User: What surface of the target does this nanobody cover? The target is a bacterial peptidyl-prolyl cis-trans isomerase.

Target sequence: MEIGPNTIVTMDYTLRLDSGEVVDSSDGNDPLVFQFGQGQIIPGLERELTGLKVGDQKEVRVAPDEAYGSREPRAVHQIPLDRFPEDITPAVGLRLTVQGPQGEEVPFTIAGISDGRATLDFNHPLAGENLTFSVTVQDVRPALGGRIILPGEE

Starting nanobody: QVQLQESGGGLVQAGGSLRLSCAASGSTLLINGMGWYRQAPGKEREFVAGILRDGSTAYADSVKGRFTISRDNAKNTVYLQMNSLKPEDTAVYYCAVVRLDRRLVSKDPPEATIYWGQGTQVTVSS

Predicted complex (target, then binder):
Amino acid sequence: MEIGPNTIVTMDYTLRLDSGEVVDSSDGNDPLVFQFGQGQIIPGLERELTGLKVGDQKEVRVAPDEAYGSREPRAVHQIPLDRFPEDITPAVGLRLTVQGPQGEEVPFTIAGISDGRATLDFNHPLAGENLTFSVTVQDVRPALGGRIILPGEE
Amino acid sequence: QVQLQESGGGLVQAGGSLRLSCAASGSTLLINGMGWYRQAPGKEREFVAGILRDGSTAYADSVKGRFTISRDNAKNTVYLQMNSLKPEDTAVYYCAVVRLDRRLVSKDPPEATIYWGQGTQVTVSS
Repeated sequence: MEIGPNTIVTMDYTLRLDSGEVVDSSDGNDPLVFQFGQGQIIPGLERELTGLKVGDQKEVRVAPDEAYGSREPRAVHQIPLDRFPEDITPAVGLRLTVQGPQGEEVPFTIAGISDGRATLDFNHPLAGENLTFSVTVQDVRPALGGRIILPGEE
Repeated sequence: QVQLQESGGGLVQAGGSLRLSCAASGSTLLINGMGWYRQAPGKEREFVAGILRDGSTAYADSVKGRFTISRDNAKNTVYLQMNSLKPEDTAVYYCAVVRLDRRLVSKDPPEATIYWGQGTQVTVSS
């Protein structure tokens, strides 16, 4: 069975940046399981998995436009530290959310703390990065309710 | 889960130098930031220095020009070089590591968890 619409995919992967740094991996965790075509993984990776079968290995390179976008300098702001809830200790690298104009939760990273202020970065942590995935397909099976069984068949 | 091992604290005279290190082990992929915090007796824990994965750094005003933070991503270790130490720098210094709690391959925005070290005493005598 090939990866494509109406499939559930199980895969091992390693994600590297151009620096060679490994930033995400299934090693030491369960394999990634996702349903194809449901937007559960970044689109540039999902497209390149189409047609792969169990046991296939592939190295997939994804440019920022098909991953987490280019880095936007205007998405960086400063706020006073007293704006944080009392039960949160601001820390460099911490991710929190704020309510956007339409009521949506908008995530950010605390990029700095100085002079009673925090620097908030609304870019994704990997914005602007080229991504290299090393993938091994472990299982491919039909999604639930994707098959019609004729009378008299199993 | 992340385990932190701090070292490098001790007693030093004013004007001296110390270098703190903090090695992270366990589930060390997905670290978004690392940093140093300190707590003097009777005071609240305060930010000293922080560093993101991309090497961007931030410092508290009280230590700018005297302290330098760096990290070795391959070793998951953060360092704090403390020069021109003052009695006011006397505190327990804590390493903190912020780990993303969601795989980066996922389209969903990642959240984060802070892990704290046990602290190392730095004492600067007059």

Model: It covers two main areas. CDR3 reaches into a hydrophobic patch around target Tyr13, Leu32, Ile41 and Phe133, with CDR1 beside it at target Asp24. Framework and loop residues also cover target Ala91 to Arg95 and Ala111 to Ser114. Numbering is sequential along each chain, without an antibody scheme. All structures here are computed models, and the binding effects are predicted from them rather than measured.

User: What does Ala112Ser do in the binder's CDR3?

Model: Ala112 rests against target Arg95. The swap is predicted to stabilize the complex, so this variant becomes the parent, the design on which further swaps are made. Serine keeps the contact and adds a hydrogen bond to the Arg95 backbone, the likely source of the gain.

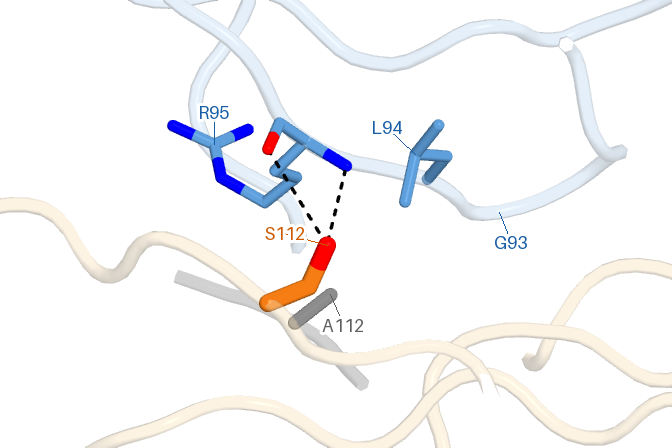
Ala112Ser beside target Gly93, Leu94 and Arg95, with the old side chain gray, the new one orange and target residues blue. Throughout, dashed lines are the polar contacts of just the one model drawn; the text counts only contacts that most of the models share.

User: Ser112 now bonds to that backbone. What about Ser112Gly?

Model: This is computed to be unfavorable, and serine stays. Glycine only grazes target Leu94 and Arg95. Binder Ile114 gains contact with Leu94, but that apparently cannot make up for the lost hydrogen bond and packing.

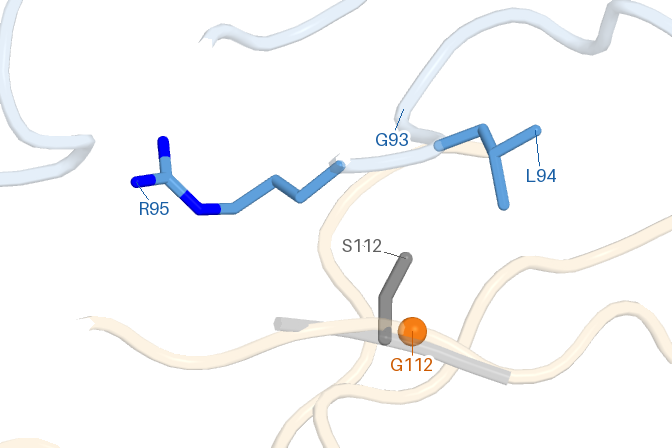
Ser112Gly with target Gly93, Leu94 and Arg95.

User: And Val98Phe, also in CDR3?

Model: Val98 lies against target Gly93 and Leu94. Phenylalanine is predicted to be deleterious. Its ring also reaches target Ala91 and Val92, and contacts appear elsewhere, but binder Trp116 leaves target Thr89. The added bulk may shift the neighboring framework out of place.

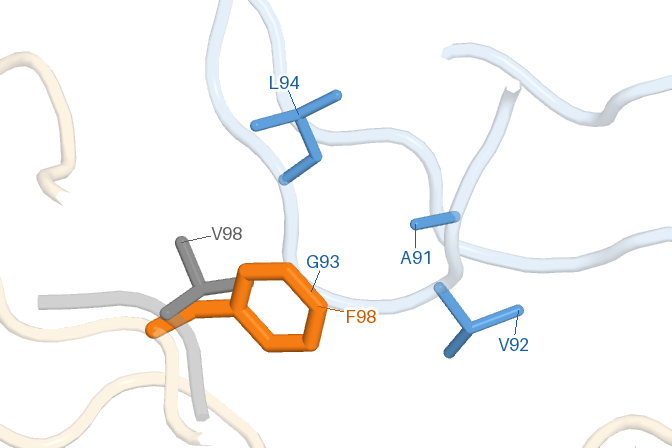
Val98Phe alongside target Ala91 through Leu94.

User: Binder Arg103 touches target Tyr13 and Leu32 and hydrogen-bonds to the Asp30 backbone. How does Arg103Leu fare?

Model: The swap is predicted to be neutral, so the parent stands. Leucine contacts target Tyr13 and Asp24, while binder Lys107 loses its contact with target Ile41. The new packing may roughly offset what is lost.

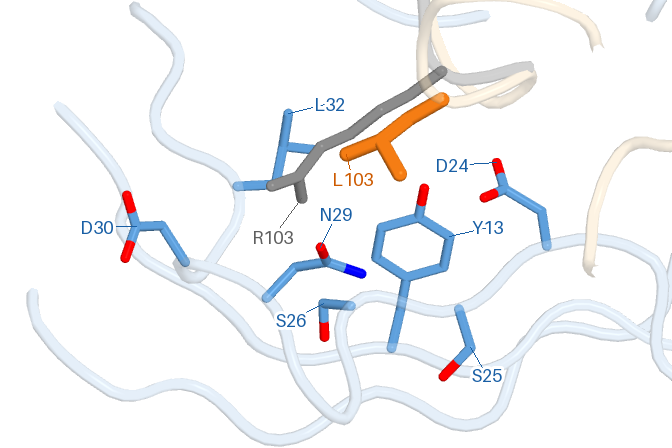
Arg103Leu among target Tyr13, Asp24, Asp30 and Leu32.

User: What happens with Leu100Lys?

Model: Leu100, in CDR3, leans on target Arg95. Lysine is predicted to destabilize the complex severely. The variant cannot be placed reliably on the target, so there are no new contacts to read. One plausible cause is that a hydrophobic contact gives way to a positive charge beside a positive arginine.

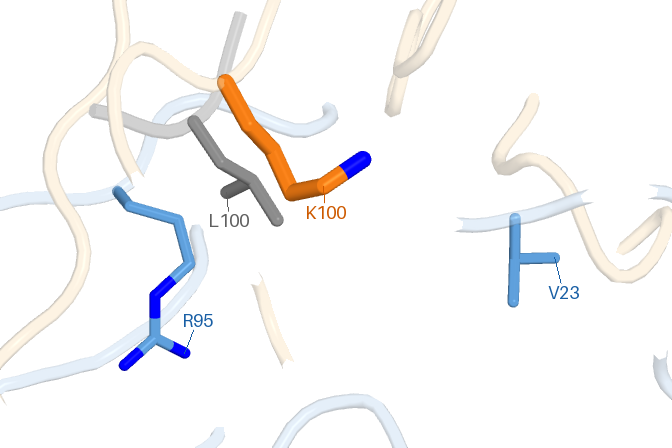
Leu100Lys near target Val23 and Arg95.

User: Further along CDR3, Lys107 touches target Ile41 and pairs its backbone with that of Gln40. What does Lys107Val do?

Model: Predicted stability is essentially unchanged, and lysine stays. Valine keeps the hydrogen bond and lies against target Gln40, Ile41 and Ile42. A bond between backbones needs no particular side chain, which probably explains the tolerance.

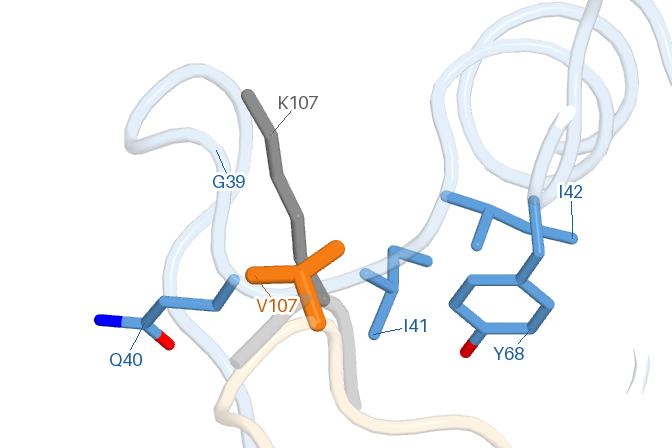
Lys107Val beside target Gln40, Ile41 and Ile42.

User: How about Arg53Asn in CDR2?

Model: In this parent, Arg53 contacts target Val23. The swap is computed to be unfavorable. Asparagine only brushes target Glu21, and binder Leu29 loses its contacts with target Val22, Val23 and Asp24. Arginine's long reach may help keep the adjacent CDR1 seated.

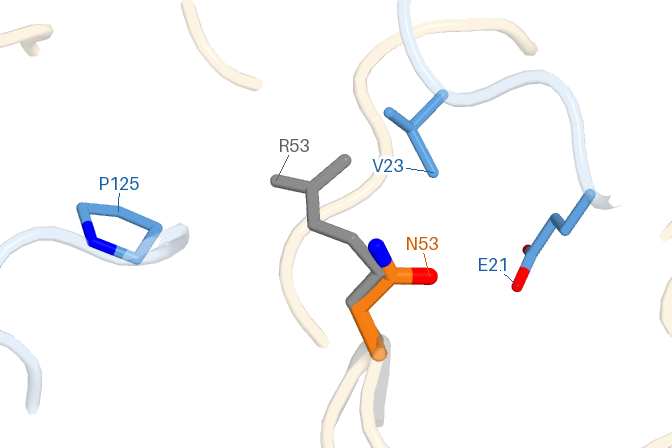
Arg53Asn with target Glu21, Val23 and Pro125.

User: Ala58, also in CDR2, hardly reaches target Ala111, Gly112 and Ile113. What comes of Ala58Leu?

Model: It is predicted to be neutral and is not carried forward. Leucine meets target Val92. Binder Phe47 and Leu52 already contact that residue in the starting design, so another hydrophobic neighbor may add little.

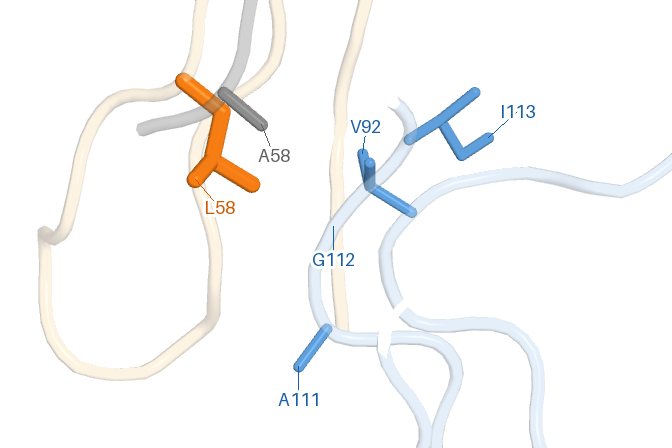
Ala58Leu near target Val92, Ala111, Gly112 and Ile113.

User: And Ser106Val, back in CDR3?

Model: Ser106 hydrogen-bonds through its backbone to target Tyr68. Valine makes no clear difference to computed stability, so serine remains. The bond survives, as suits a main-chain interaction, and binder Ile114 picks up target Leu94 without evident benefit.

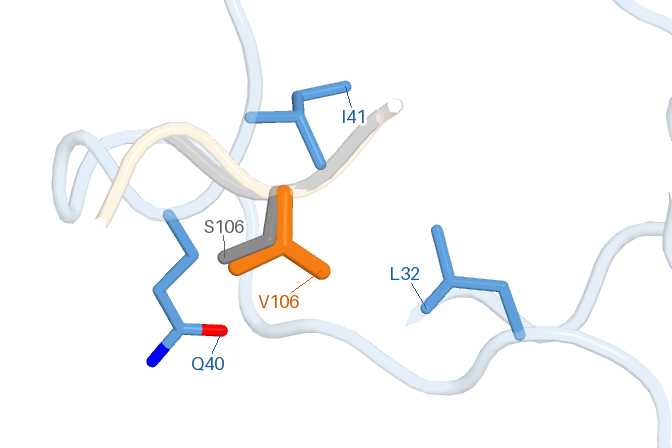
Ser106Val with target Leu32, Gln40 and Ile41.

User: What does Ser112Leu do, given that this serine touches target Arg95 and bonds to its backbone?

Model: Leucine is predicted to be strongly deleterious, and no dependable bound arrangement emerges. It lacks the hydroxyl and is probably too large for the space. Together with alanine and glycine, it suggests that the position suits a small side chain able to hydrogen-bond.

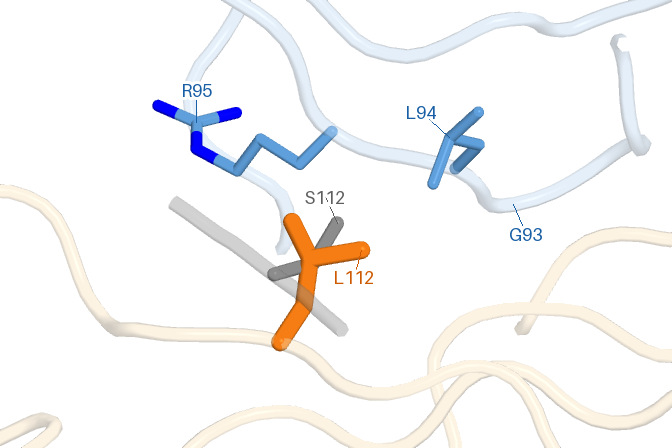
Ser112Leu beside target Gly93, Leu94 and Arg95.

User: In CDR1, Leu30 sits against target Asp24. What about Leu30Lys?

Model: The swap is computed to be favorable, and this variant becomes the parent. Lysine keeps the contact and forms a salt bridge with Asp24. Binder Arg53 also gains a salt bridge to target Glu129 and a bond to the Pro125 backbone, although binder Val105 and Ser106 lose backbone hydrogen bonds. Charge pairing is the likely reason, perhaps helped by the rearrangement.

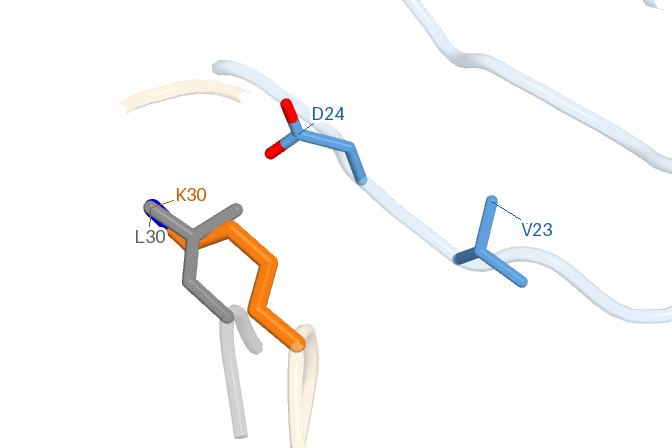
Leu30Lys with target Val23 and Asp24.

User: How does Pro110Val compare with that parent?

Model: Pro110, in CDR3, contacts target Arg95, Thr97 and Pro107. The prediction is neutral, and proline is kept. Valine retains only Arg95, while binder Asn73 gains a hydrogen bond to target Glu21. Either these changes balance or the lost contacts contribute little.

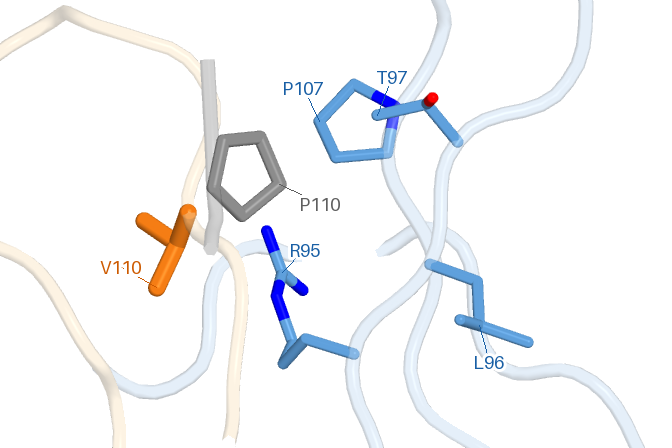
Pro110Val among target Arg95, Thr97 and Pro107.

User: Binder Ala58 still just skims target Ala111 and Gly112. What happens with Ala58Phe?

Model: Phenylalanine is predicted to destabilize the complex. The ring settles against both residues and CDR3 gains contacts, but binder Arg53 loses its salt bridge to target Glu129, and binder Asn32 leaves target Pro125. Since leucine is tolerated in the earlier parent, the larger, rigid ring may be tilting the binder.

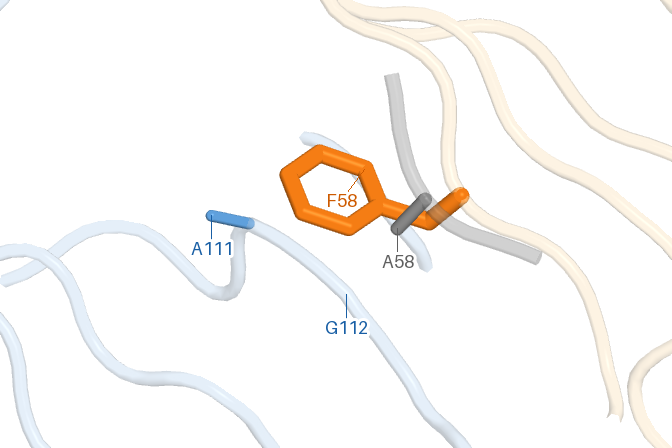
Ala58Phe beside target Ala111 and Gly112.

User: And Pro109Tyr in CDR3?

Model: Here Pro109 has only a glancing contact with target Glu105. Tyrosine is predicted to be neutral and is not adopted. It finds no consistent partner, though binder Val105 and Ser106 gain backbone hydrogen bonds. The position seems peripheral in this parent.

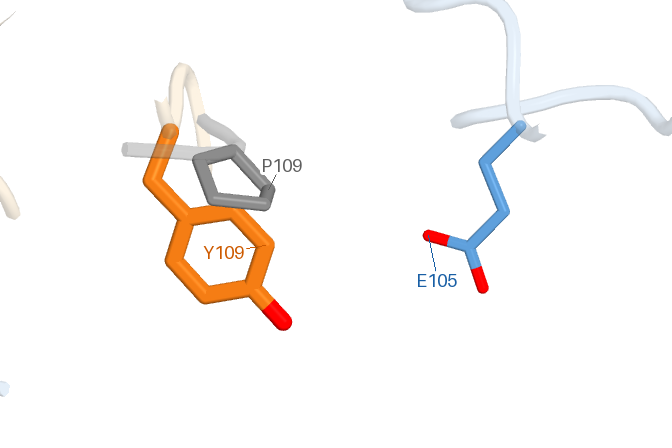
Pro109Tyr near target Glu105.

User: Binder Ser106 now lies at the fringe of target Gln40 and Tyr68. What does Ser106Thr do?

Model: Threonine is predicted to be beneficial and joins the parent. It rests against target Leu32, and binder Val105 gains a backbone-to-backbone hydrogen bond with target Ile42. Similarly shaped valine gives no gain in an earlier parent, so a little extra size combined with polarity may be what settles the loop.

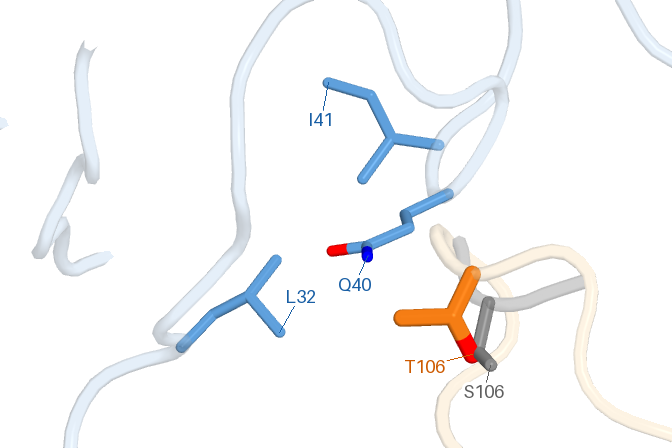
Ser106Thr with target Leu32, Gln40 and Ile41.

User: What about Lys30Val?

Model: Binder Lys30 forms the salt bridge with target Asp24 and pairs its backbone with that of Val23. Valine is computed to be unfavorable. It loses both interactions and scarcely reaches Val23. Binder Leu29 also lets go of target Val22, Asp24 and Ser25, while binder Thr28 bonds to target Asn29. This supports the idea that lysine anchors CDR1.

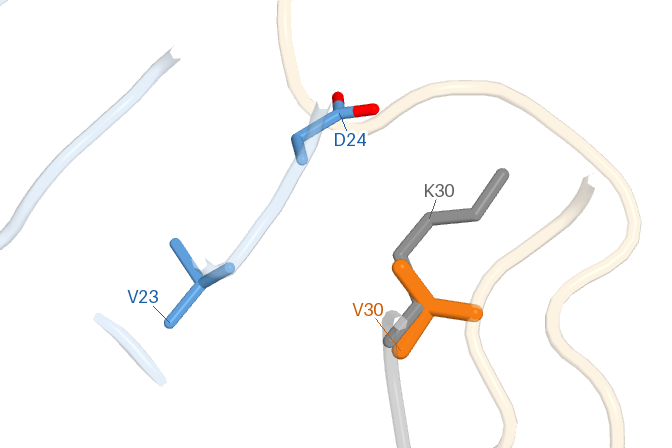
Lys30Val beside target Val23 and Asp24.

User: Binder Thr106 contacts target Leu32. How does Thr106Asn fare?

Model: Computed stability is about level, so threonine stays. Asparagine trades that contact for a backbone hydrogen bond to target Tyr68, and binder Val105 takes up target Leu32 and Ile41. Some packing is lost later in CDR3. Direct contact between position 106 and Leu32 thus seems dispensable, with either modest polar side chain serving.

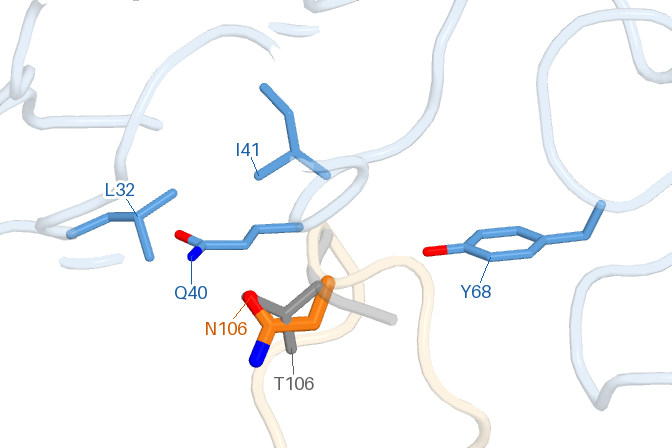
Thr106Asn among target Leu32, Gln40, Ile41 and Tyr68.

User: And Leu52Arg in CDR2, where leucine touches target Val92 and Ala111?

Model: The swap is predicted to be neutral, leaving the parent as it is. Arginine keeps both contacts and forms a salt bridge with target Asp121, but it also approaches target Arg71. Attraction and repulsion may cancel, and binder Arg53 changes some partners too.

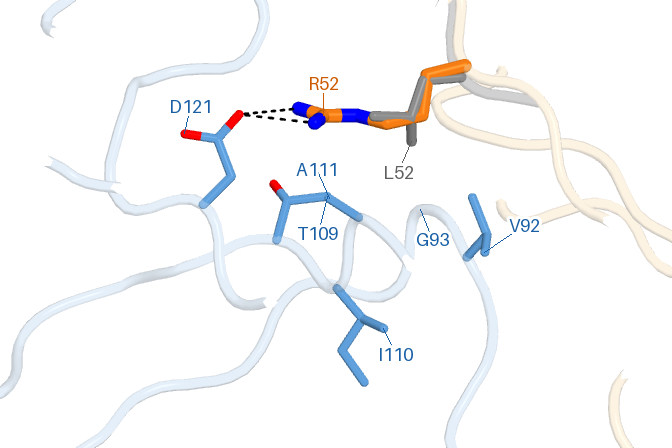
Leu52Arg with target Val92, Ala111 and Asp121.

User: Which design comes out best overall?

Model: Leu30Lys/Ser106Thr/Ala112Ser is predicted to form a far more stable complex than the starting nanobody, and its interface is modelled with confidence.

Final sequence: QVQLQESGGGLVQAGGSLRLSCAASGSTLKINGMGWYRQAPGKEREFVAGILRDGSTAYADSVKGRFTISRDNAKNTVYLQMNSLKPEDTAVYYCAVVRLDRRLVTKDPPESTIYWGQGTQVTVSS

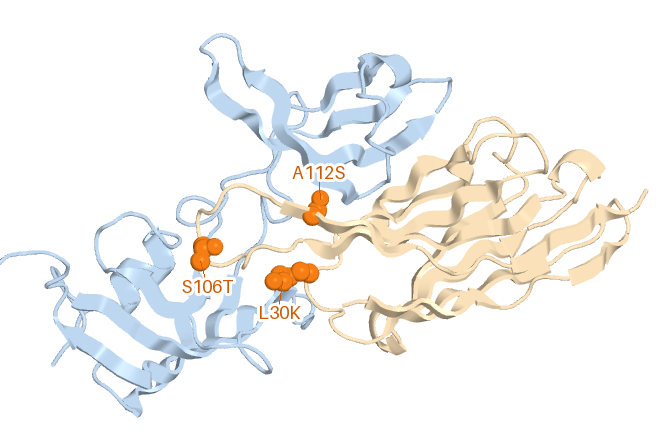
The whole final complex, with the target pale blue, the binder pale orange and the Leu30Lys/Ser106Thr/Ala112Ser side chains as orange spheres.

User: So what does this target want from a binder?

Model: The predictions favor long, positive side chains facing its acidic residues: binder Lys30 at target Asp24, and Arg53 near target Glu129. Along target Gly93 to Arg95, they favor compact, hydrophobic Val98, nonpolar Leu100 and a small hydrogen-bonding serine at binder position 112. At binder position 106, modestly sized polar threonine or asparagine suits the loop.

Binder Leu104 and Val105 occupy the hydrophobic patch, and framework Tyr37 and Phe47 cover the area around target Val92, though no variant tests them. Binder positions 52, 103, 107, 109 and 110 each tolerate the one swap tried.

The predictions argue most strongly against lysine at 100 and leucine at 112, both beside target Arg95. They also disfavor phenylalanine at 58 or 98, glycine at 112, and short, uncharged replacements at 30 or 53. Throughout, they favor a match in size, charge and hydrogen bonding over simply adding contacts.